# Mutating a nanobody against ketopantoate hydroxymethyltransferase

The target was ketopantoate hydroxymethyltransferase from Bacillota, or possibly one domain of it, and the binder was a nanobody of 125 residues. All structures and binding effects described here were computed, and none was measured.

Target sequence: MIPITFLEDVADYVDGRITKVVLNGYYEITDFDVKQVREGIINMEYKVHNGAVPLITLIELRDSSNNVISSNNVYVPITTDTIITQTIRVKEG

Starting nanobody: QVQLQESGGGLVQPGGSLRLSCAASGLPGRLLLQGWFRQAPGKEREFVAMIDIATGITDYADSVKGRFTISRDNGKNTVYLQMDSLKPEDTAVYYCAALVLEQVSPGQFEVYYSWGQGTQVTVSS

This is the structural model for those sequences.
């Protein structure tokens, strides 16, 4: 069983590693509207401006050295400024 | 889900060496960290060593720096702990640990430690 302080440390570690979003492998976003840790949940919100990417098929969260922390395939057409929300919840395994 | 299999524990004299192995299988997502914790009788589980899978950066508890070396089999989910200059205070059950990040639904991820069963290391004069 992981102590409660370990779970908070894990959330802080993962949050600290994530510095950017990369869309479709090339389009970078470093300015988050929300990036915060509360009660073992990392909440992230960021804006994709109309005209940046017409269709998002891959979203990666990466560190500053471009190591991939998380990756997920999506299908999100961007026809207006769009806010994207992602969460990571720390749990006991 | 994740299975962590340790091996390499045993009895050794002070000043001796042991090499622990931990193989991870059944990964439902990305492996972020893999490493070792230990627990001596009557004490809390404590950090020993960790390797970041993506960067190869390692970290060690102060009590083992310079004596223990964590390394990783390239292309496999197996880590090793080389333990040199062993002391009686290194006696403990050594647990492999892995920090796993898993997608559970679109845009939602979970991150958690998975633990092995432990392998006993005894350093006795």
């Amino acid at each position: 069983m992981i102590p409660i302080t370990f779970l908070e440390d894990v959330a802080d570690y993962v949050d600290g590693r994530i510095t950017k979003v990369v869309l479709n492998g090339y389009y970078e976003i470093t300015d988050f509207d929300v990036k915060q840790v509360r009660e073992g949940i990392i909440n992230m919100e960021y804006k994709v401006h109309n005209g940046a990417v017409p269709l998002i098929t891959l979203i990666e969260l990466r560190d500053s050295s471009n190591n991939v922390i998380s990756s997920n395939n999506v299908y999100v057409p961007i026809t207006t400024d769009t806010i994207i929300t992602q969460t990571i919840r720390v749990k006991e395994g | 889900q994740v299975q962590l299999q340790e091996s390499g524990g045993g009895l050794v004299q002070p000043g001796g060496s042991l090499r622990l192995s931990c193989a991870a299988s059944g990964l439902p997502g990305r492996l972020l960290l893999q490493g070792w914790f230990r627990q001596a009788p009557g004490k809390e589980r404590e950090f020993v060593a960790m390797i970041d899978i993506a960067t190869g950066i390692t970290d060690y508890a102060d009590s083992v720096k310079g004596r223990f070396t964590i390394s990783r089999d390239n292309g496999k989910n197996t880590v090793y702990l080389q333990m040199d200059s062993l002391k009686p205070e290194d006696t403990a059950v050594y647990y492999c640990a892995a920090l796993v990040l898993e997608q559970v639904s679109p845009g939602q991820f979970e991150v958690y430690y998975s633990w092995g069963q432990g392998t006993q290391v005894t350093v006795s004069s």

Residues are numbered sequentially along each chain, without an antibody numbering scheme. The site on the target included a helical face (F6, L7, V10, Y13, V14, R17), the nearby I2, and strands carrying I69 to N72 and I84 to K91. The nanobody's CDR3 ran alongside the latter strand, making backbone hydrogen bonds to target T87, R89 and K91, while CDR1 and CDR2 reached the helix. Each mutant was made from the running best and compared with it.

## Mutant 1: L33V

Binder L33, in CDR1, rested against target Y13. Replacing it with valine made the design rank far worse. The mutant could not be placed reliably on the target, so there were no new contacts to interpret. Valine is a carbon shorter than leucine and may have failed to reach the tyrosine ring.

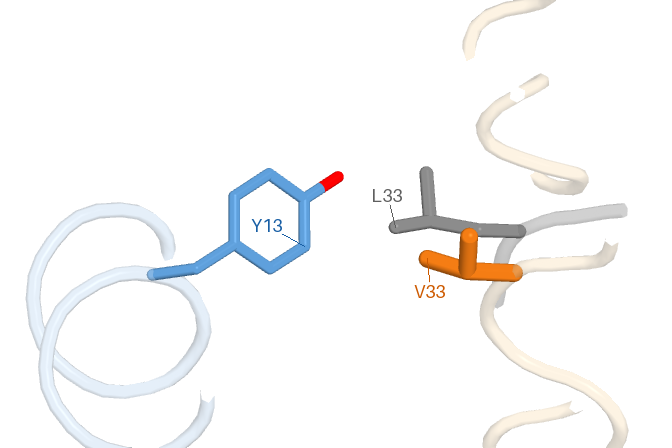
Binder L33V beside target Y13, with the old side chain in gray, the new one in orange and the target in blue. These views use one predicted model apiece and draw its polar contacts as dashes; the description keeps to bonds found in a majority of the models.

## Mutant 2: V111A

Binder V111, in CDR3, touched target V10, V14, I88 and V90, and its backbone hydrogen-bonded to R89 and K91. With alanine there, predicted binding was improved, and this mutant became the running best.

A111 kept the backbone bonds, but its side chain touched only V90. Binder L99 also lost contact with target Y13. A gain despite these losses suggested that valine had been too bulky for the space between helix and strand.

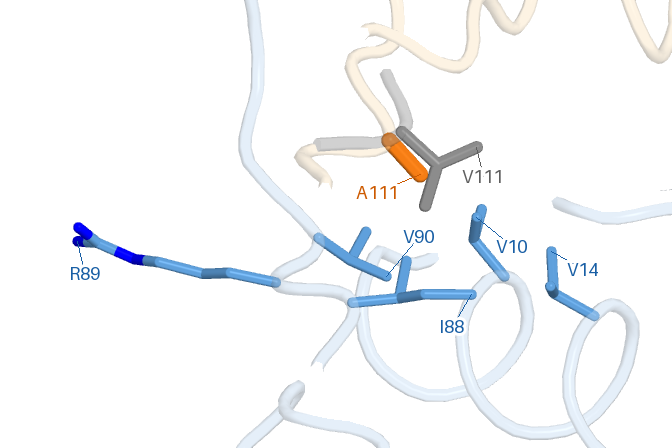
Binder V111A among target V10, V14, I88, R89 and V90.

## Mutant 3: D59N and Y113Q

Binder D59, in CDR2, only grazed target M1 and I2, while Y113, in CDR3, made a backbone hydrogen bond to target G93. Changing them to asparagine and glutamine greatly reduced predicted binding, and neither mutation was kept.

N59 leaned against I2, and Q113 retained the bond to G93, so the contacts did not explain the drop. A polar glutamine may have suited the hydrophobic surroundings poorly, but its effect could not be separated from the lost charge at 59.

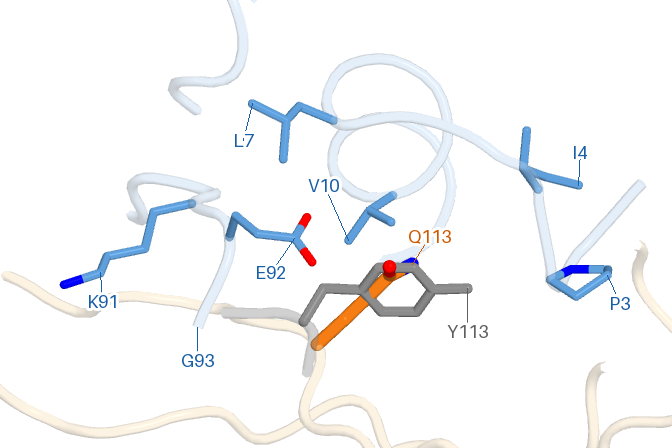
Binder Y113Q near target L7, V10, K91, E92 and G93.

## Mutant 4: G107F and A111G

Binder G107, in CDR3, offered only a backbone hydrogen bond to target T87. A111 touched V90 and bonded to the backbone of R89 and K91. Phenylalanine at 107 together with glycine at 111 ranked better, and both entered the running best.

The backbone bonds survived, and the new ring lay against target I59, V74, I84 and Q86, probably covering a largely hydrophobic patch that glycine had left open. G111 gave up the V90 contact. Elsewhere, binder L32 gained target V14 and I69, framework F37 gained I2, and L101 lost I88. Removing the methyl group at 111 may have let the surfaces settle closer, though neither mutation was tested alone.

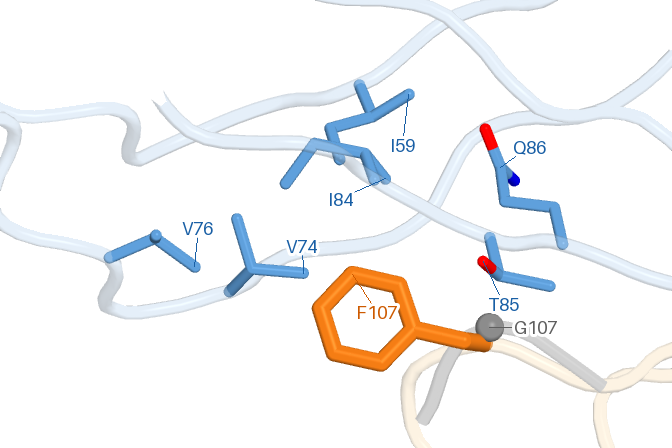
Binder G107F with target I59, V74, V76, I84, T85 and Q86.

## Mutant 5: R30I and A54H

In the running best, binder R30 of CDR1 had no lasting contact with the target, and A54 of CDR2 touched target N67. Isoleucine and histidine at these positions were computed to be strongly unfavorable.

I30 met target V68 and S70, and H54 still touched N67. Binder L101 traded S70 for I88, and Y113 gained backbone bonds to K91 and G93. These added contacts did not account for the result, and either mutation could have been responsible.

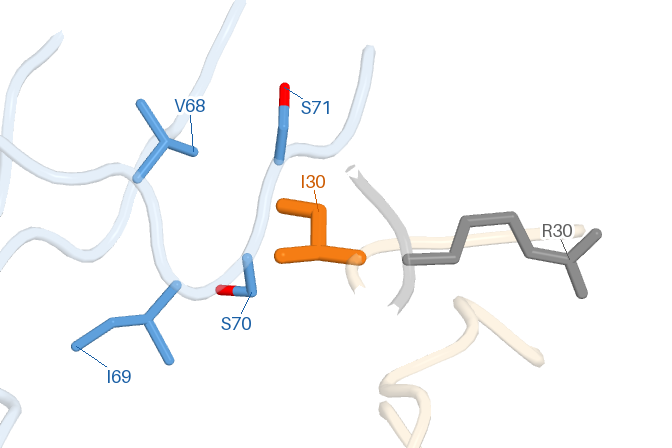
Binder R30I next to target V68, I69, S70 and S71.

## Mutant 6: D52E and Y113V

Binder D52, in CDR2, touched and hydrogen-bonded to target Y13 and formed a salt bridge with R17. Y113 now lay against target I2, F6 and L7, with a backbone bond to E92. The mutant carrying glutamate at 52 and valine at 113 ranked far worse.

E52 preserved the hydrogen bond and salt bridge, but leaned on R17 in place of Y13. V113 touched I2, L7 and V10, missed F6, and shifted its backbone bonding to K91 and G93. Binder F37, F47 and T55 lost their contacts with target I2, F6 and R17, respectively. The longer acid, the missing ring or both may have shifted the nanobody on the helix.

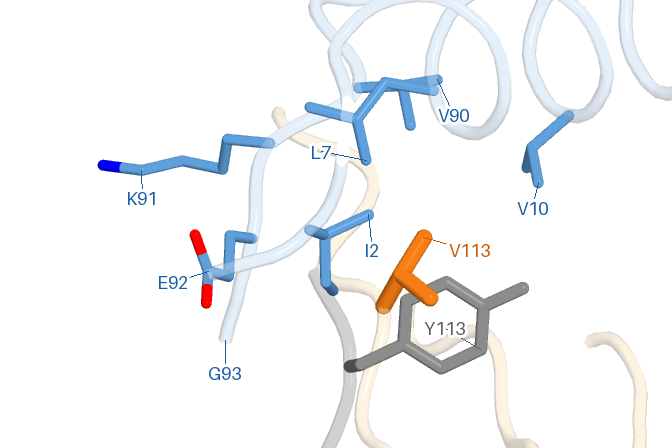
Binder Y113V near target I2, L7, V10, K91, E92 and G93.

## Mutant 7: F109L

Binder F109, in CDR3, spanned target S70, N72 and I88, with backbone bonds to T87 and R89. Predicted affinity was lower with leucine.

L109 held the backbone bonds and I88 but no longer reached S70 or N72. Binder F37, F47 and T55 again lost their contacts, although R30 gained target I69 and Y113 bonded to K91. The broad, flat ring probably bridged the two strands better than leucine could.

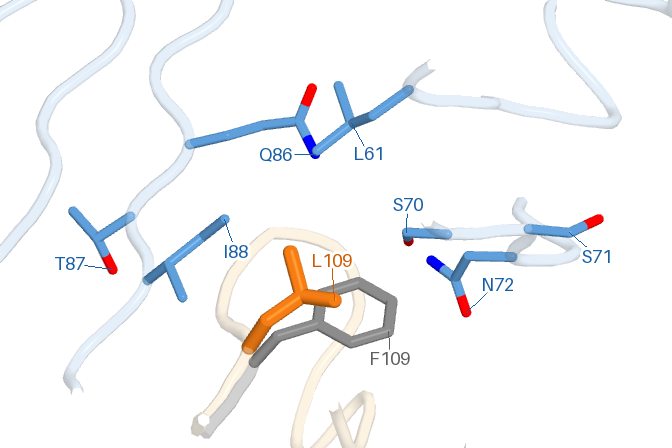
Binder F109L with target S70, S71, N72, T87 and I88.

## Mutant 8: L101I

Binder L101, in CDR3, sat against target I69 and S70. Exchanging it for its isomer isoleucine left predicted binding essentially unchanged, and the running best kept leucine.

I101 only brushed those residues, while binder F109 picked up target S71. Either the changes offset each other or close contact at 101 mattered little.

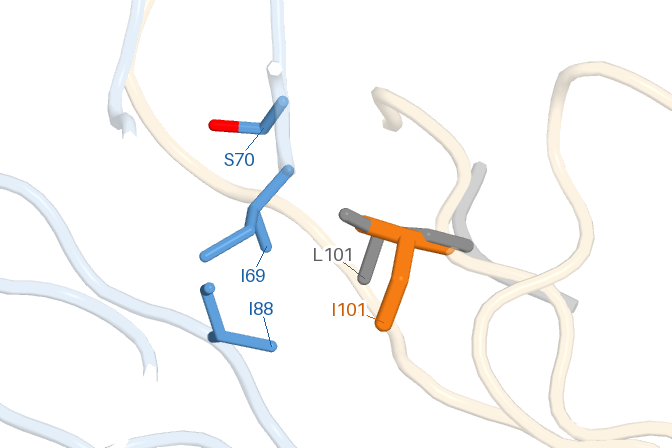
Binder L101I beside target I69, S70 and I88.

## Mutant 9: Y113F

The ring of binder Y113 contacted target I2, F6 and L7, and its backbone bonded to E92. Phenylalanine, which lacks only the hydroxyl, raised predicted affinity and gave a new running best.

F113 retained all these interactions and added V10. Burying a hydroxyl without a hydrogen-bond partner is costly, so the plain ring was probably a better match for this nonpolar cluster.

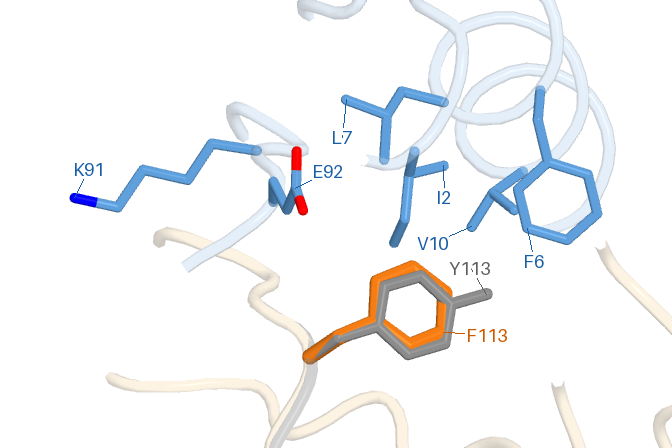
Binder Y113F among target I2, F6, L7, V10, K91 and E92.

## Mutant 10: L32W and A54Y

Binder L32, in CDR1, touched target V14 and I69, and A54 touched N67. Enlarging them to tryptophan and tyrosine reduced predicted binding.

Both rings met the same residues as before, and binder L101 lost target S70. The extra bulk found no new partners and may have crowded the interface. Both mutants that enlarged A54 had ranked worse, but each carried a second mutation.

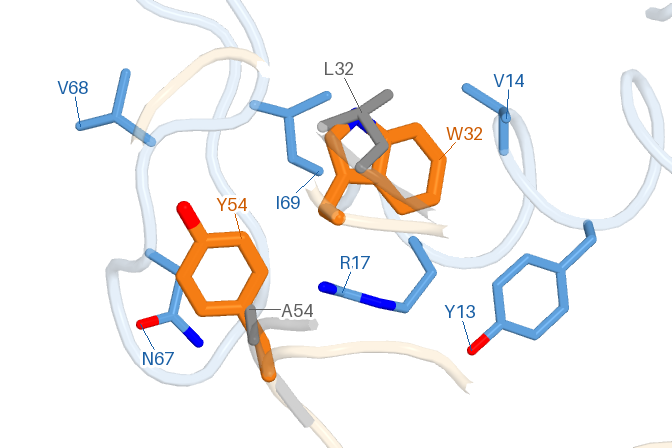
Binder L32W and A54Y with target Y13, V14, R17, N67, V68 and I69.

## Mutant 11: D52A and G111N

Binder D52 engaged target Y13 and R17, while G111 bonded to the backbone of R89 and K91. With alanine at 52 and asparagine at 111, the design ranked far worse.

No dependable bound arrangement emerged. Alanine could form neither of the aspartate's polar interactions, and asparagine put a polar side chain in an apparently tight, hydrophobic space. Either might have been enough.

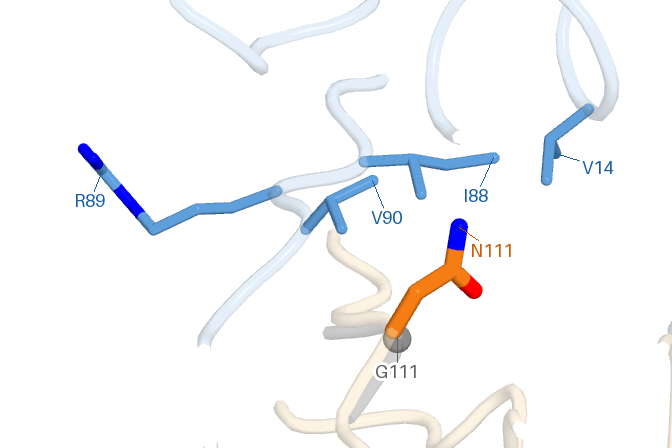
Binder G111N near target V14, I88, R89 and V90.

## Mutant 12: F107H

Binder F107 covered target I59, V74, I84 and Q86 and made a backbone bond to T87. Histidine in its place was computed to be unfavorable.

H107 kept only Q86 and the backbone bond, and binder L101 lost target S70. The smaller, more polar ring was probably a poor partner for the three aliphatic residues.

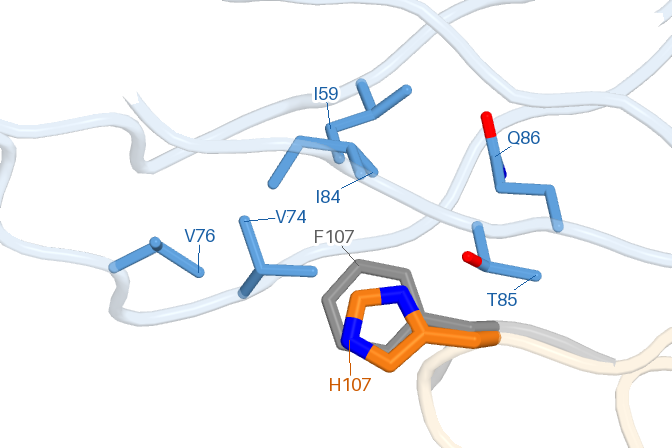
Binder F107H facing target I59, V74, I84 and Q86.

## Mutant 13: G111E

Binder G111 met the target only through backbone bonds to R89 and K91. When it became glutamate, predicted affinity was much lower.

E111 retained those bonds and pressed against target I88 and V90, while binder F37 lost I2. Although the flanking R89 and K91 were basic, the side chain faced hydrophobic residues and made no salt bridge. Crowding and a buried charge were the likely costs, consistent with the earlier preference for alanine over valine.

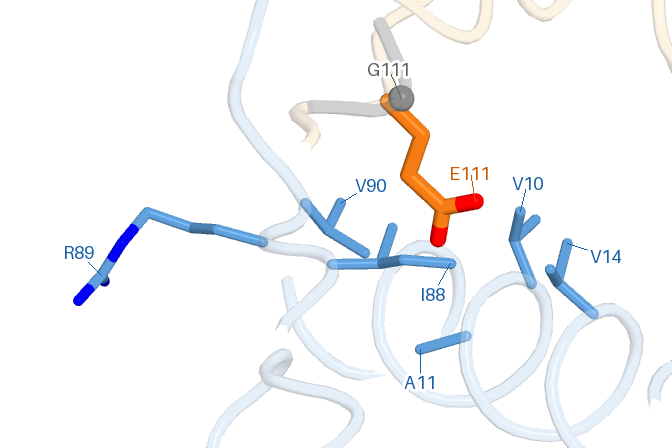
Binder G111E among target V10, A11, V14, I88, R89 and V90.

## Mutant 14: L33V

Binder L33 still rested on target Y13, and valine was tried again in the current running best. This mutant ranked far worse, as the first had.

This time the model showed V33 hardly reaching Y13. Binder D52 lost its close fit against the same ring, T55 lost target R17, and F37 lost I2. Leucine's length seemed to help seat the neighboring residues on the helix.

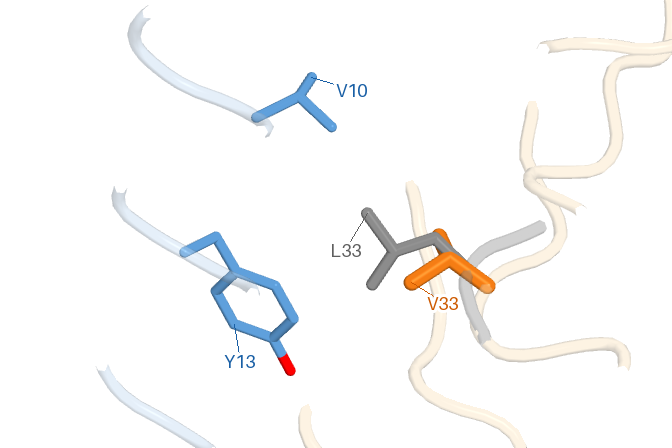
Binder L33V near target V10 and Y13.

## Mutant 15: F107L

Binder F107, lying over target I59, V74, I84 and Q86, was next replaced by leucine. Predicted binding was reduced.

L107 kept I84, Q86 and the backbone bond to T87, but fell short of I59 and V74. Taken with the histidine mutant, this suggested that the patch needed a side chain both large and nonpolar.

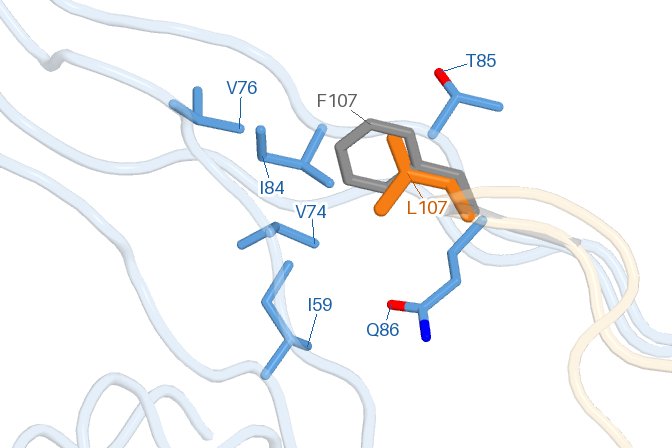
Binder F107L facing target I59, V74, I84 and Q86.

## Mutant 16: F109Y

Binder F109 touched target S70, N72 and I88 and bonded to the backbone of T87 and R89. Adding a hydroxyl to make tyrosine gave a design that ranked worse.

Y109 kept these contacts and added hydrogen bonds to N72 and the backbone of S71, while binder L101 lost S70. The new bonds may not have repaid the cost of stripping water from the hydroxyl and making room for it.

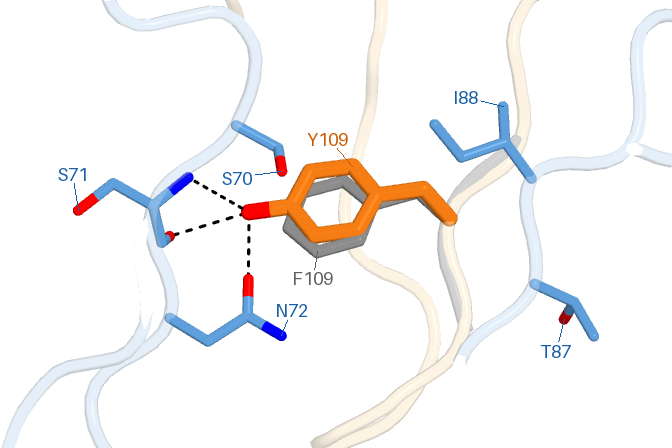
Binder F109Y with target S70, S71, N72, T87 and I88.

## The final design

The overall best was mutant 9, which differed from the start by G107F, V111G (by way of alanine) and Y113F. It ranked far better than the starting nanobody, and its interface was predicted with confidence.

Final sequence: QVQLQESGGGLVQPGGSLRLSCAASGLPGRLLLQGWFRQAPGKEREFVAMIDIATGITDYADSVKGRFTISRDNGKNTVYLQMDSLKPEDTAVYYCAALVLEQVSPFQFEGYFSWGQGTQVTVSS

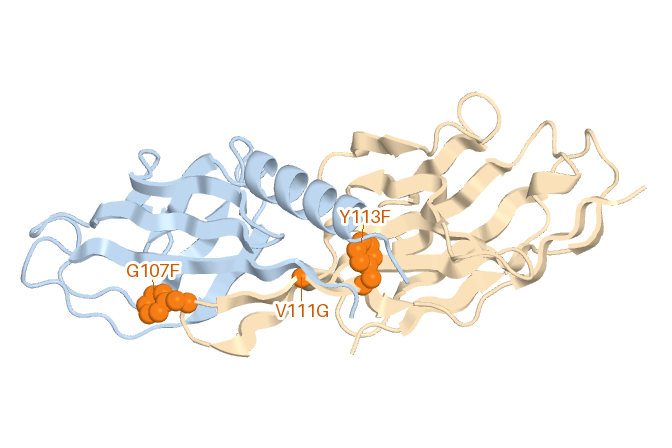
The final complex, with the target in pale blue, the binder in pale orange and the side chains that differ from the start as orange spheres.

## What this target wants from a binder

The predictions favored a CDR3 paired through its backbone with target T87, R89 and K91, with phenylalanines at three binder positions. F107 covered target I59, V74 and I84, F109 bridged S70, N72 and I88, and F113 met I2, F6, L7 and V10. Between the last two rings, position 111 did best in the models with glycine or alanine.

On the helix, the predictions favored leucine at binder position 33, against target Y13. D52 supplied a hydrogen bond to Y13 and a salt bridge to R17 and appeared worth keeping, although it was never mutated alone. Position 101 tolerated isoleucine.

The computed results argued against shortening L33, adding bulk or charge at 111, and using smaller or more polar side chains in place of the three phenylalanines. Extra contacts and hydrogen bonds did not reliably raise predicted affinity, which seemed to depend more on matching each side chain's size and polarity to its place on the target.